User: The target is CadC, a bacterial cadmium resistance transcriptional regulatory protein: MPISEYELVMKAVGDGTRARILKLLENGELCVSDIRKVLFLGQSTVSQHLSLLRKAGLVDIRRQGRRSVYSLTACRSNRYAAPMLALLLGWLGDDSRVRADRRRLARLAKAGGSAPARPTDG

The starting binder is an antibody Fv: VH: EVKLLESGPGLVQPSQTLSLTCTVSGFSLTSFSVSWVRQPPGKGLEWIAAIDSNGNKYYNSALKSRLSINRDTSKSQVFLKMNSLQTEDTAIYFCTRERKPIGIDYWGPGTMVTVSS VL: DIQMTQSPPSLSASLGDKVTITCQASQDIEGYLAWYQQKPGKAPRQLIRYSSILNLGTPSRFSGSGSGRDFSFSISNVASEDIASYYCLQYYSGSTFGAGTKLEIK

Predicted starting complex, target first:
């Protein structure tokens, strides 16, 4: 397993905001608008974080109409990504910011404005 | 909270077609894979089919000619059909959720299917 | 399909023993292997993900190791509540269970 892939993954997850984004994606795909509402961040800031996560092979992107949605990776483009995501599932669940993010996402879903990405195909 | 619930006929006759439904809640079918796993009485687990978040379908190669998996994402339902049933298809059938970093992380309670004349 | 060879098919252990179960894949599956415990009449539950990572709530006496094709699962200090069947699952390409190992306490 190449050290360059190791460096990409470790640099990507070494940021608190990117870790929070990954924890949000554990329960389904989200678009940039959902993530920025939960984290109180600008759209360009969230897009830059997602670009770094995608470059490290931690998230996948797909088109949903005119929107891009992100999910935790199903691809094997970086061999360190899967074990890192498997570790993160067991980490940070009791962190105050991660818990607040999760509650905020749930509230936005109840309001009908930021539910987890809905089906676009039959 | 993630839930999966199987429903099916219970008792079927040989040569008939099995139709099973899995109803899921707490996650979207466009975000996770759903799989079917069966277990004959007193025997081990056998993975039989899956449909991934993109709608791609995967089958156990030994059973593929008899299997069909489909979904209705708007109803949060996954369907399994198995043709040409035989007595050795008697098993508990589980609906499960899969995701790439972890494997199967949630199981339904299972539904018993008995194939008997 | 990727074949999984699980050994042994059954084990008999005394309380406090260490037991080891193995799974071998027919090809390199990296670390995409999980271990499941199933008690009679219940659905299985995942104990270990990605070959060696303990799930929340899995006692620390359980461990997993290996990569590539060869994987091991161990229970140190076997307890009465560990009476169950154990299965490996590869999820590298499709998914395949091992045949299972029934653990009994003598």
């Amino acid at each position: 397993m190449p050290i360059s892939e190791y460096e990409l993954v470790m640099k990507a997850v070494g940021d608190g905001t990117r870790a929070r984004i990954l924890k949000l994606l554990e329960n389904g795909e989200l678009c940039v608008s959902d993530i920025r509402k939960v984290l109180f961040l600008g759209q360009s800031t969230v897009s830059q974080h997602l670009s770094l996560l995608r470059k490290a092979g931690l998230v996948d992107i797909r088109r949903q109409g005119r929107r891009s949605v992100y999910s935790l990776t199903a691809c094997r483009s970086n061999r360190y990504a899967a074990p890192m995501l498997a570790l993160l599932l067991g980490w940070l669940g009791d962190d105050s910011r991660v818990r607040a993010d999760r509650r905020r996402l749930a509230r936005l879903a109840k309001a009908g404005g930021s539910a987890p990405a809905r089906p676009t195909d039959g | 909270e993630v839930k999966l619930l199987e429903s099916g006929p219970g008792l079927v006759q040989p040569s008939q077609t099995l139709s099973l439904t899995c109803t899921v809640s707490g996650f979207s079918l466009t975000s996770f894979s759903v799989s079917w796993v069966r277990q004959p009485p007193g025997k081990g687990l056998e993975w039989i089919a899956a449909i991934d978040s993109n709608g791609n379908k995967y089958y156990n190669s030994a059973l593929k000619s008899r299997l069909s998996i489909n979904r209705d994402t708007s109803k949060s339902q996954v369907f399994l059909k198995m043709n040409s049933l035989q007595t050795e298809d008697t098993a508990i059938y589980f609906c499960t959720r899969e995701r790439k970093p972890i494997g199967i992380d949630y199981w339904g309670p299972g539904t018993m299917v008995t194939v008997s004349s | 399909d990727i074949q999984m060879t699980q050994s042994p098919p059954s084990l008999s252990a005394s309380l406090g023993d260490k037991v080891t179960i193995t799974c071998q894949a027919s090809q390199d599956i990296e670390g995409y292997l999980a271990w499941y415990q199933q008690k009679p009449g219940k659905a299985p539950r995942q104990l270990i993900r990605y070959s060696s990572i303990l799930n929340l709530g899995t006692p620390s006496r359980f461990s997993g190791s290996g990569s590539g094709r060869d994987f091991s699962f161990s229970i140190s200090n076997v307890a009465s509540e560990d009476i169950a069947s154990y299965y490996c699952l590869q999820y590298y390409s499709g998914s395949t269970f091992g045949a299972g190992t029934k653990l009994e306490i003598k």

Where does it sit?

Advisor: It spans the target's helix from Ala82 to Gly90, the loop running from Thr73 to Arg79, and a helix end and turn at Glu26 to Glu29. All structures and outcomes here come from a prediction model, and real binding may differ. Binder residues carry HC or LC, for heavy or light chain, and unprefixed residues are the target's. Numbering is sequential along each chain.

User: The starting design is the running best. What is the expected effect of HC R99F with LC Y50I?

Advisor: They are expected to diminish binding greatly. HC Arg99, in CDR-H3, hydrogen-bonds to the Glu26 backbone, and LC Tyr50, in CDR-L2, rests against Ala82 and Pro83. Phenylalanine cannot donate that bond and isoleucine lacks the broad ring. The pair yields no reliable placement, and either change could be responsible.

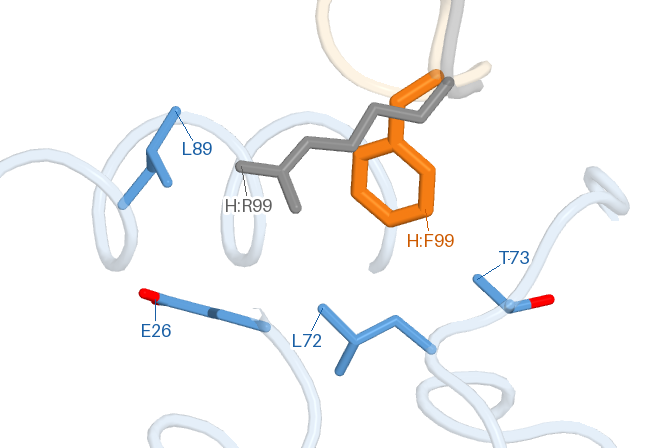
HC R99F near Glu26, Leu72, Thr73 and Leu89, with the old side chain gray, the new one orange and target residues blue. In every panel, a dashed line is a polar contact in that particular model; the text counts only contacts that most of the models share.

User: Does binding survive HC F32Y intact?

Advisor: No, it is predicted to weaken sharply. HC Phe32, in CDR-H1, lies against Asn27 and Gly28. Tyrosine adds only a hydroxyl, yet the model cannot settle on a bound arrangement. There may be no room or partner for that polar tip.

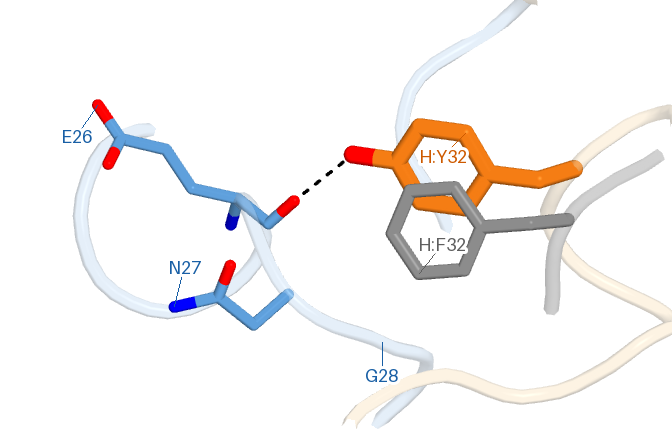
HC F32Y beside Glu26, Asn27 and Gly28.

User: If the running best acquires LC Y32K, which way does binding move?

Advisor: Most likely far downward. LC Tyr32, in CDR-L1, contacts Arg76 and Ala82, and with lysine the docking becomes uncertain. Trading a flat ring for a flexible, positive chain probably costs packing and invites repulsion from Arg76.

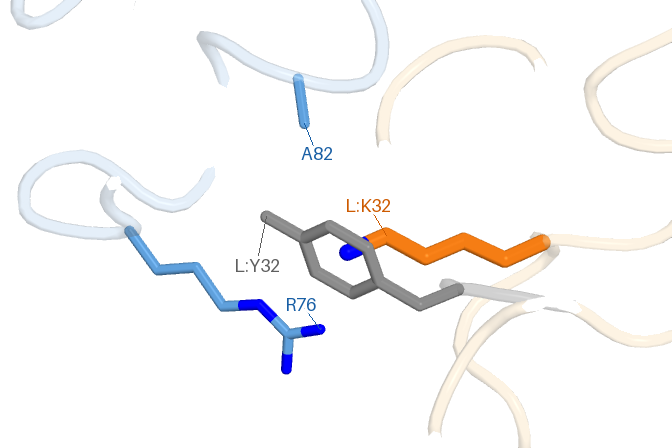
LC Y32K with Arg76 and Ala82.

User: If we introduce LC Y92D, should we expect the binder to improve?

Advisor: No, expect a steep decline. LC Tyr92, in CDR-L3, leans on Arg76 and makes a backbone hydrogen bond with it. Aspartate exchanges both for a salt bridge, while LC Glu30 loses its packing against Arg79. The charge pair apparently cannot replace the ring's snug fit along the arginine.

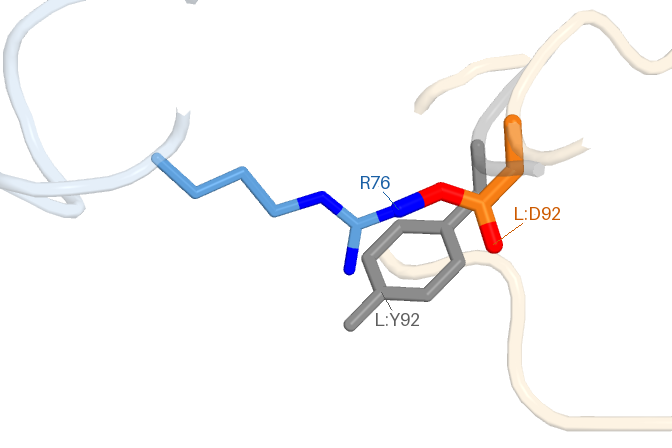
LC Y92D next to Arg76.

User: Verdict on HC I102V together with LC Y92D?

Advisor: Predicted to be detrimental, though less so than LC Y92D alone. HC Ile102, in CDR-H3, touches Leu89, whereas the shorter valine meets Ala86. LC Asp92 again trades the tyrosine's contacts for a salt bridge to Arg76. LC Glu30 now pairs with Arg76 too, and HC Lys100 lies against it without the earlier close approach of charges. Valine seems to soften the loss here, which does not show that it would help alone.

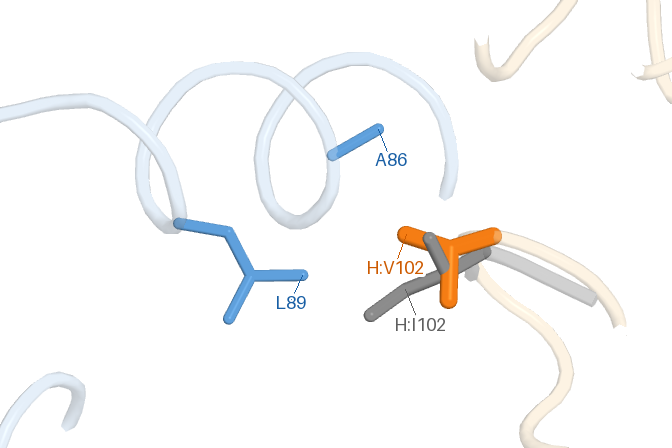
HC I102V with Ala86 and Leu89.

User: What is the expected effect of HC S28V with LC I53Y?

Advisor: Binding is expected to fall a long way. HC Ser28, in CDR-H1, only grazes Ala117, while LC Ile53, in CDR-L2, nestles against Ala86 and Leu87. No dependable complex emerges afterward. Tyrosine might crowd the helix, but this step cannot separate the two changes.

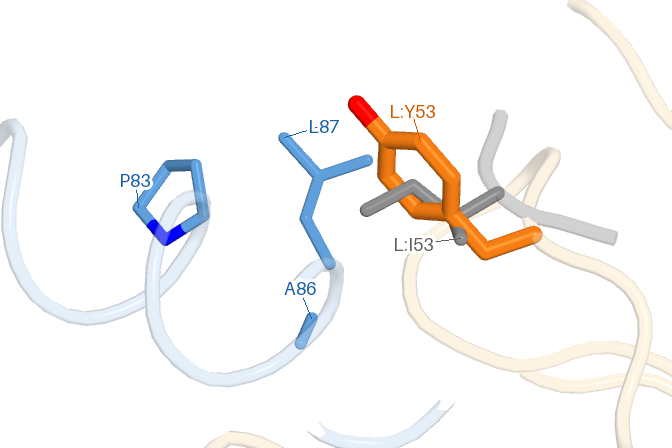
LC I53Y near Pro83, Ala86 and Leu87.

User: Does binding survive HC I102L intact?

Advisor: No, the prediction is much weaker binding. Leucine keeps isoleucine's contact with Leu89, and HC Arg97 even gains a hydrogen bond to Asn27, so the contacts do not explain the loss. Branching near the backbone, which isoleucine and valine share, may matter to this loop.

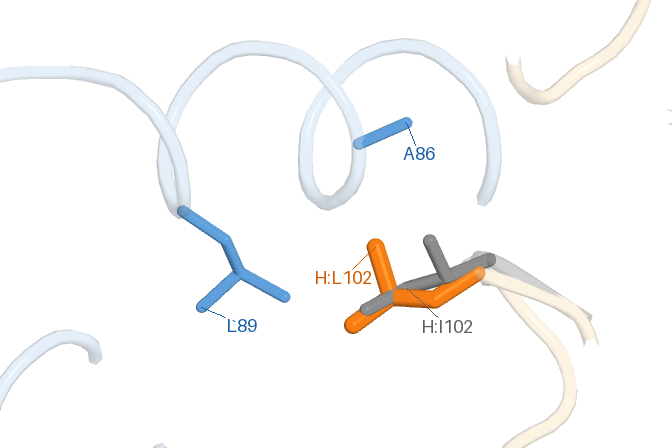
HC I102L beside Ala86 and Leu89.

User: Suppose the running best takes LC E30Q. Where does binding go?

Advisor: Most likely steeply down. LC Glu30, in CDR-L1, lies along Arg79 and forms a salt bridge with it. Glutamine has nearly the same shape but no charge, and leaves the binder's position unresolved. That suggests the negative charge matters beside this arginine-rich loop.

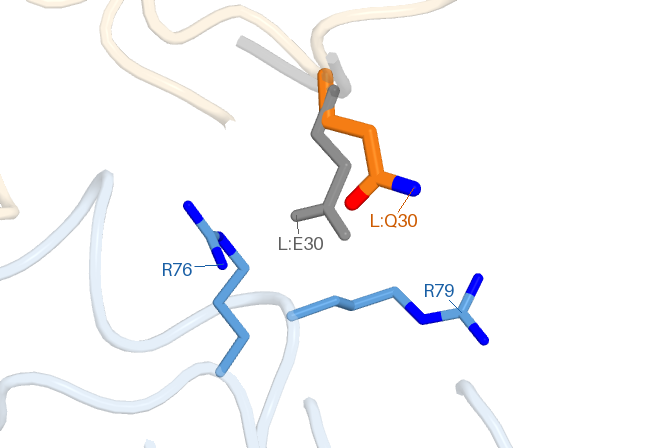
LC E30Q with Arg76 and Arg79.

User: Should we expect improvement from HC S31R with LC Y50V?

Advisor: No, expect a large decline. HC Ser31, in CDR-H1, sits against Gly28 and hydrogen-bonds to the Glu29 backbone, while LC Tyr50 covers Ala82 and Pro83. The model finds no convincing fit after the changes. Arginine may be too large for the turn, valine too small to cover the helix, or both.

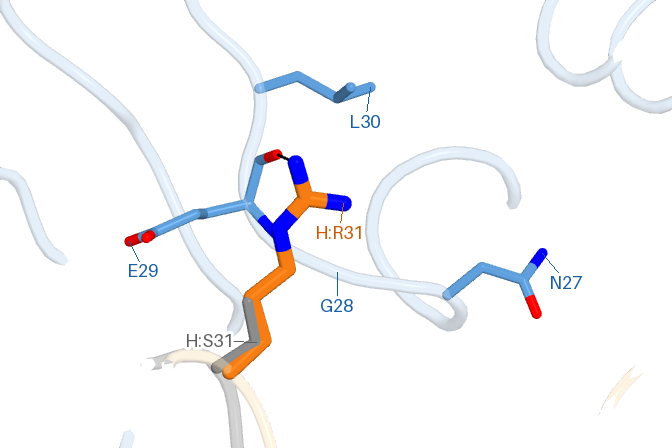
HC S31R near Asn27, Gly28, Glu29 and Leu30.

User: Verdict on HC N54R?

Advisor: Predicted to be beneficial, and it becomes the running best. HC Asn54, in CDR-H2, only brushes Arg62 on a target strand, whereas the longer arginine lies against it. This brings two positive charges close, but arginines can stack their flat ends, and the added contact may outweigh the repulsion.

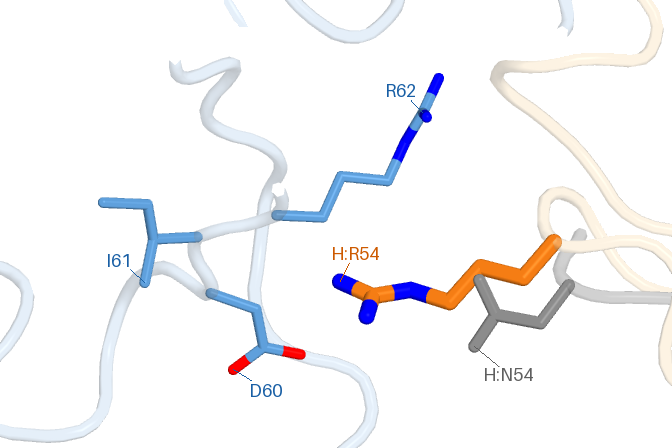
HC N54R with Asp60, Ile61 and Arg62.

User: What is the expected effect of HC S31L with LC R49I?

Advisor: They are expected to diminish binding. HC Leu31 touches Gly28 and Glu29 but loses serine's hydrogen bond. LC Arg49, a framework residue, bonds to the Ala86 backbone and contacts Leu89, and isoleucine hardly reaches either. LC Ile53 gains Pro83, while LC Tyr50 loses a contact it has with Ala86 in the running best. Either missing hydrogen bond could contribute to the decline.

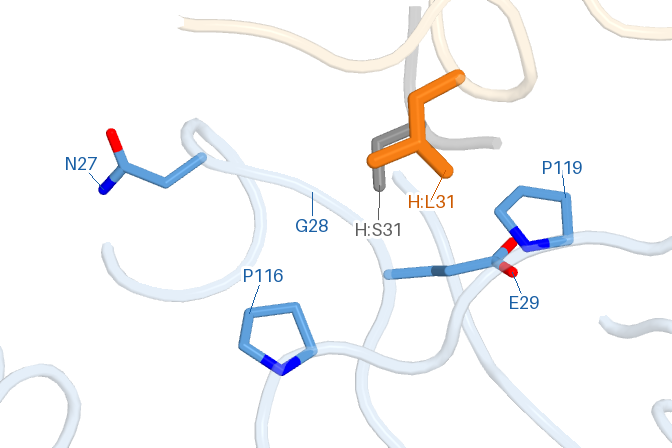
HC S31L near Asn27, Gly28, Glu29 and Pro116.

User: Does binding survive LC R49H intact?

Advisor: No, it is predicted to weaken severely. Histidine keeps the bond to the Ala86 backbone and rests on that residue, but gives up Leu89. Elsewhere, LC Glu30 loses its salt bridge and packing with Arg79, and LC Tyr50 loses Ala82. The hydrogen bond alone seems insufficient, and the shorter side chain may alter how the light chain is seated.

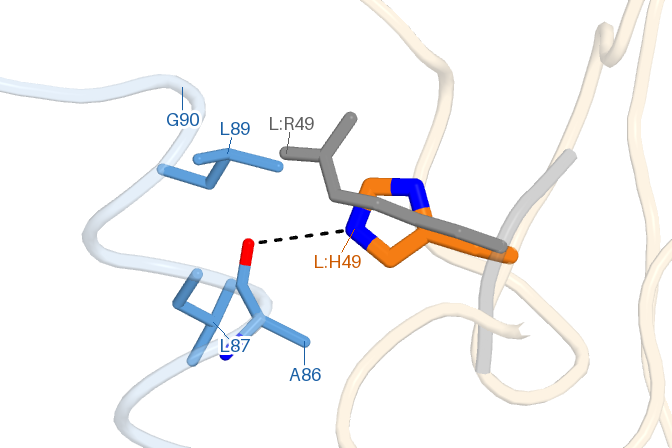
LC R49H with Ala86, Leu87, Leu89 and Gly90.

User: With HC S31R and LC R49Y in the running best, which way does binding move?

Advisor: Most likely far downward. The changes replace HC Ser31, bonded to the Glu29 backbone, and LC Arg49, bonded to the Ala86 backbone and touching Leu89. No trustworthy arrangement results. Both new side chains may fit poorly, but their effects cannot be told apart.

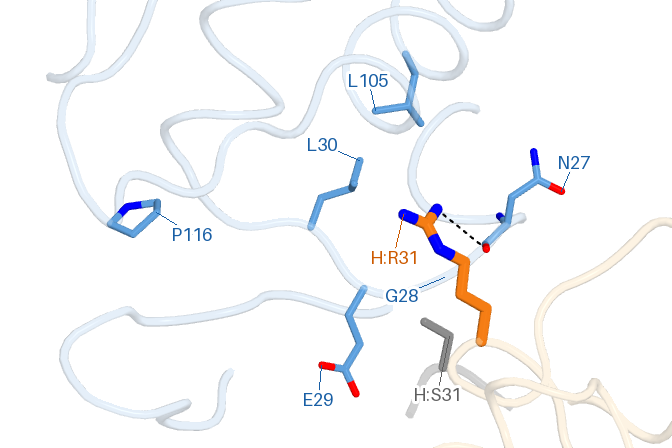
HC S31R near Gly28, Glu29, Leu30, Leu105 and Pro116.

User: If we introduce HC S31I and HC R54F, should the binder improve?

Advisor: No, expect a major decline. Isoleucine lacks the hydroxyl of HC Ser31, which bonds to the Glu29 backbone, and phenylalanine replaces the arginine lying against Arg62. The model cannot place this binder with confidence. Hydrophobic groups may suit these polar surroundings badly, though neither change is isolated.

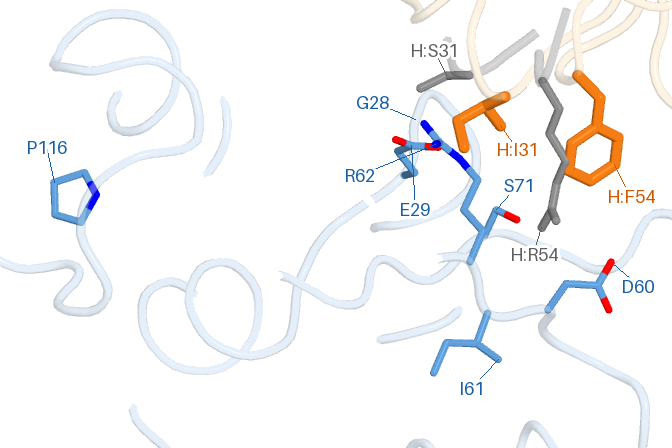
HC S31I and HC R54F with Gly28, Glu29, Asp60, Ile61 and Arg62.

User: Verdict on LC R49F?

Advisor: Predicted to be strongly detrimental. Phenylalanine cannot make arginine's hydrogen bond to Ala86, and no clear binding mode remains. Taken with the isoleucine, histidine and tyrosine variants, this suggests the position needs a long, flexible donor that can also reach Leu89.

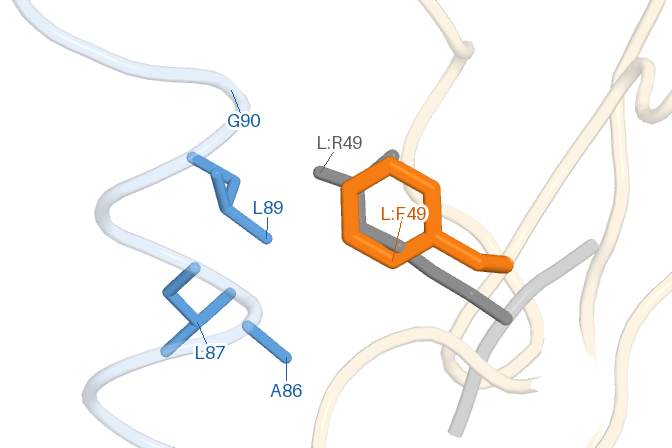
LC R49F beside Ala86, Leu87, Leu89 and Gly90.

User: What is the expected effect of HC E98L with HC K100P?

Advisor: They are expected to enhance binding, and both join the running best. In CDR-H3, HC Lys100 holds a positive charge close to Arg76. Proline removes that charge, fits against Ala74 and may stiffen the loop next to HC Pro101. Neither HC Glu98 nor HC Leu98 touches the target steadily, so any effect there is probably indirect. The credit belongs to the pair.

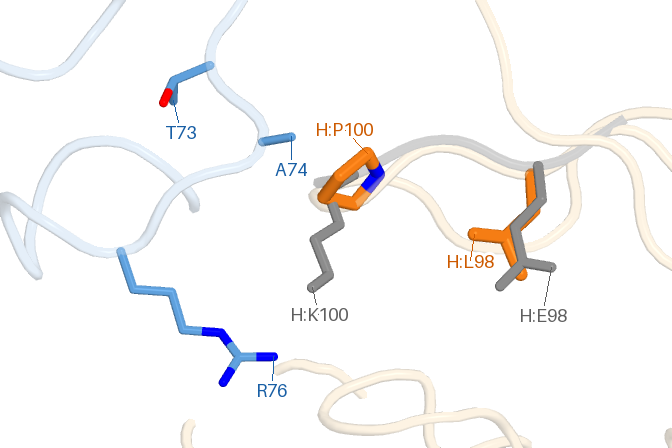
HC K100P and HC E98L with Thr73, Ala74 and Arg76.

User: Does binding survive HC R54N with HC P100L intact?

Advisor: No, it is predicted to weaken greatly. HC Arg54 by now only skims Asp60, Ile61 and Arg62, and asparagine has no lasting contact. HC Leu100 extends from proline's Ala74 contact to Cys75, Arg76 and Ala82, and the binder shifts. HC Thr30 gains a hydrogen bond to Arg62 and HC Pro101 gains Ala86, but LC Tyr50 loses Ala82 and Ala86. Leucine's bulk may push the light chain out of position, although undoing the earlier change at HC 54 could also contribute.

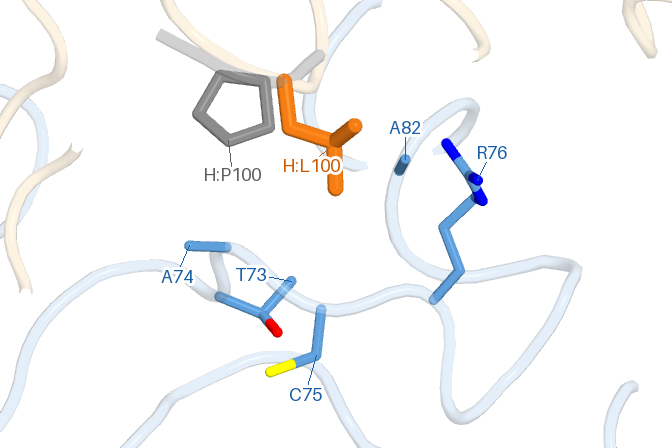
HC P100L with Thr73, Ala74, Cys75, Arg76 and Ala82.

User: Which design is best overall?

Advisor: The one carrying HC N54R, HC E98L and HC K100P. It is predicted to bind far better than the start, with a confidently modelled interface.

Its sequence is: VH: EVKLLESGPGLVQPSQTLSLTCTVSGFSLTSFSVSWVRQPPGKGLEWIAAIDSRGNKYYNSALKSRLSINRDTSKSQVFLKMNSLQTEDTAIYFCTRLRPPIGIDYWGPGTMVTVSS VL: DIQMTQSPPSLSASLGDKVTITCQASQDIEGYLAWYQQKPGKAPRQLIRYSSILNLGTPSRFSGSGSGRDFSFSISNVASEDIASYYCLQYYSGSTFGAGTKLEIK

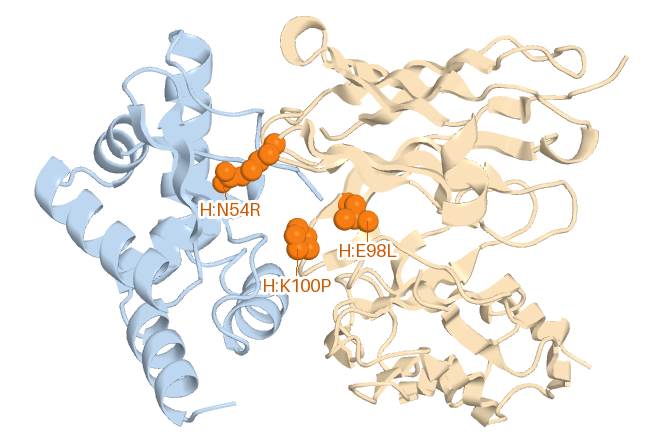
The whole final complex, with the target pale blue, the binder pale orange and side chains that differ from the start as orange spheres.

User: What does this target want from a binder?

Advisor: Along the helix from Ala82 to Leu89, the predictions favor close nonpolar contact from HC Pro101, HC Ile102, LC Tyr50 and LC Ile53, with LC Arg49 reaching both the Ala86 backbone and Leu89. Around Arg76 they favor tyrosine rings at LC 32 and LC 92, and a compact, uncharged proline at HC 100, paired with HC Leu98. Glutamate is preferred at LC 30, although its bridge to Arg79 is not among the final design's main contacts.

At Glu26 to Glu29, they favor hydrogen bonds from HC Arg99, HC Thr30 and the small HC Ser31, with HC Phe32 against Asn27. Arginine is preferred at HC 54, even though its final contact is light. Support for HC Ser31, HC Arg99, LC Tyr50 and LC Ile53 comes only from paired changes, and HC Thr30 and HC Pro101 are never varied.

The predictions argue against swapping the tyrosines at Arg76 for charged residues, replacing LC Arg49, or adding bulk at HC 31. Even mild changes, such as HC F32Y, HC I102L and LC E30Q, are expected to cost a great deal.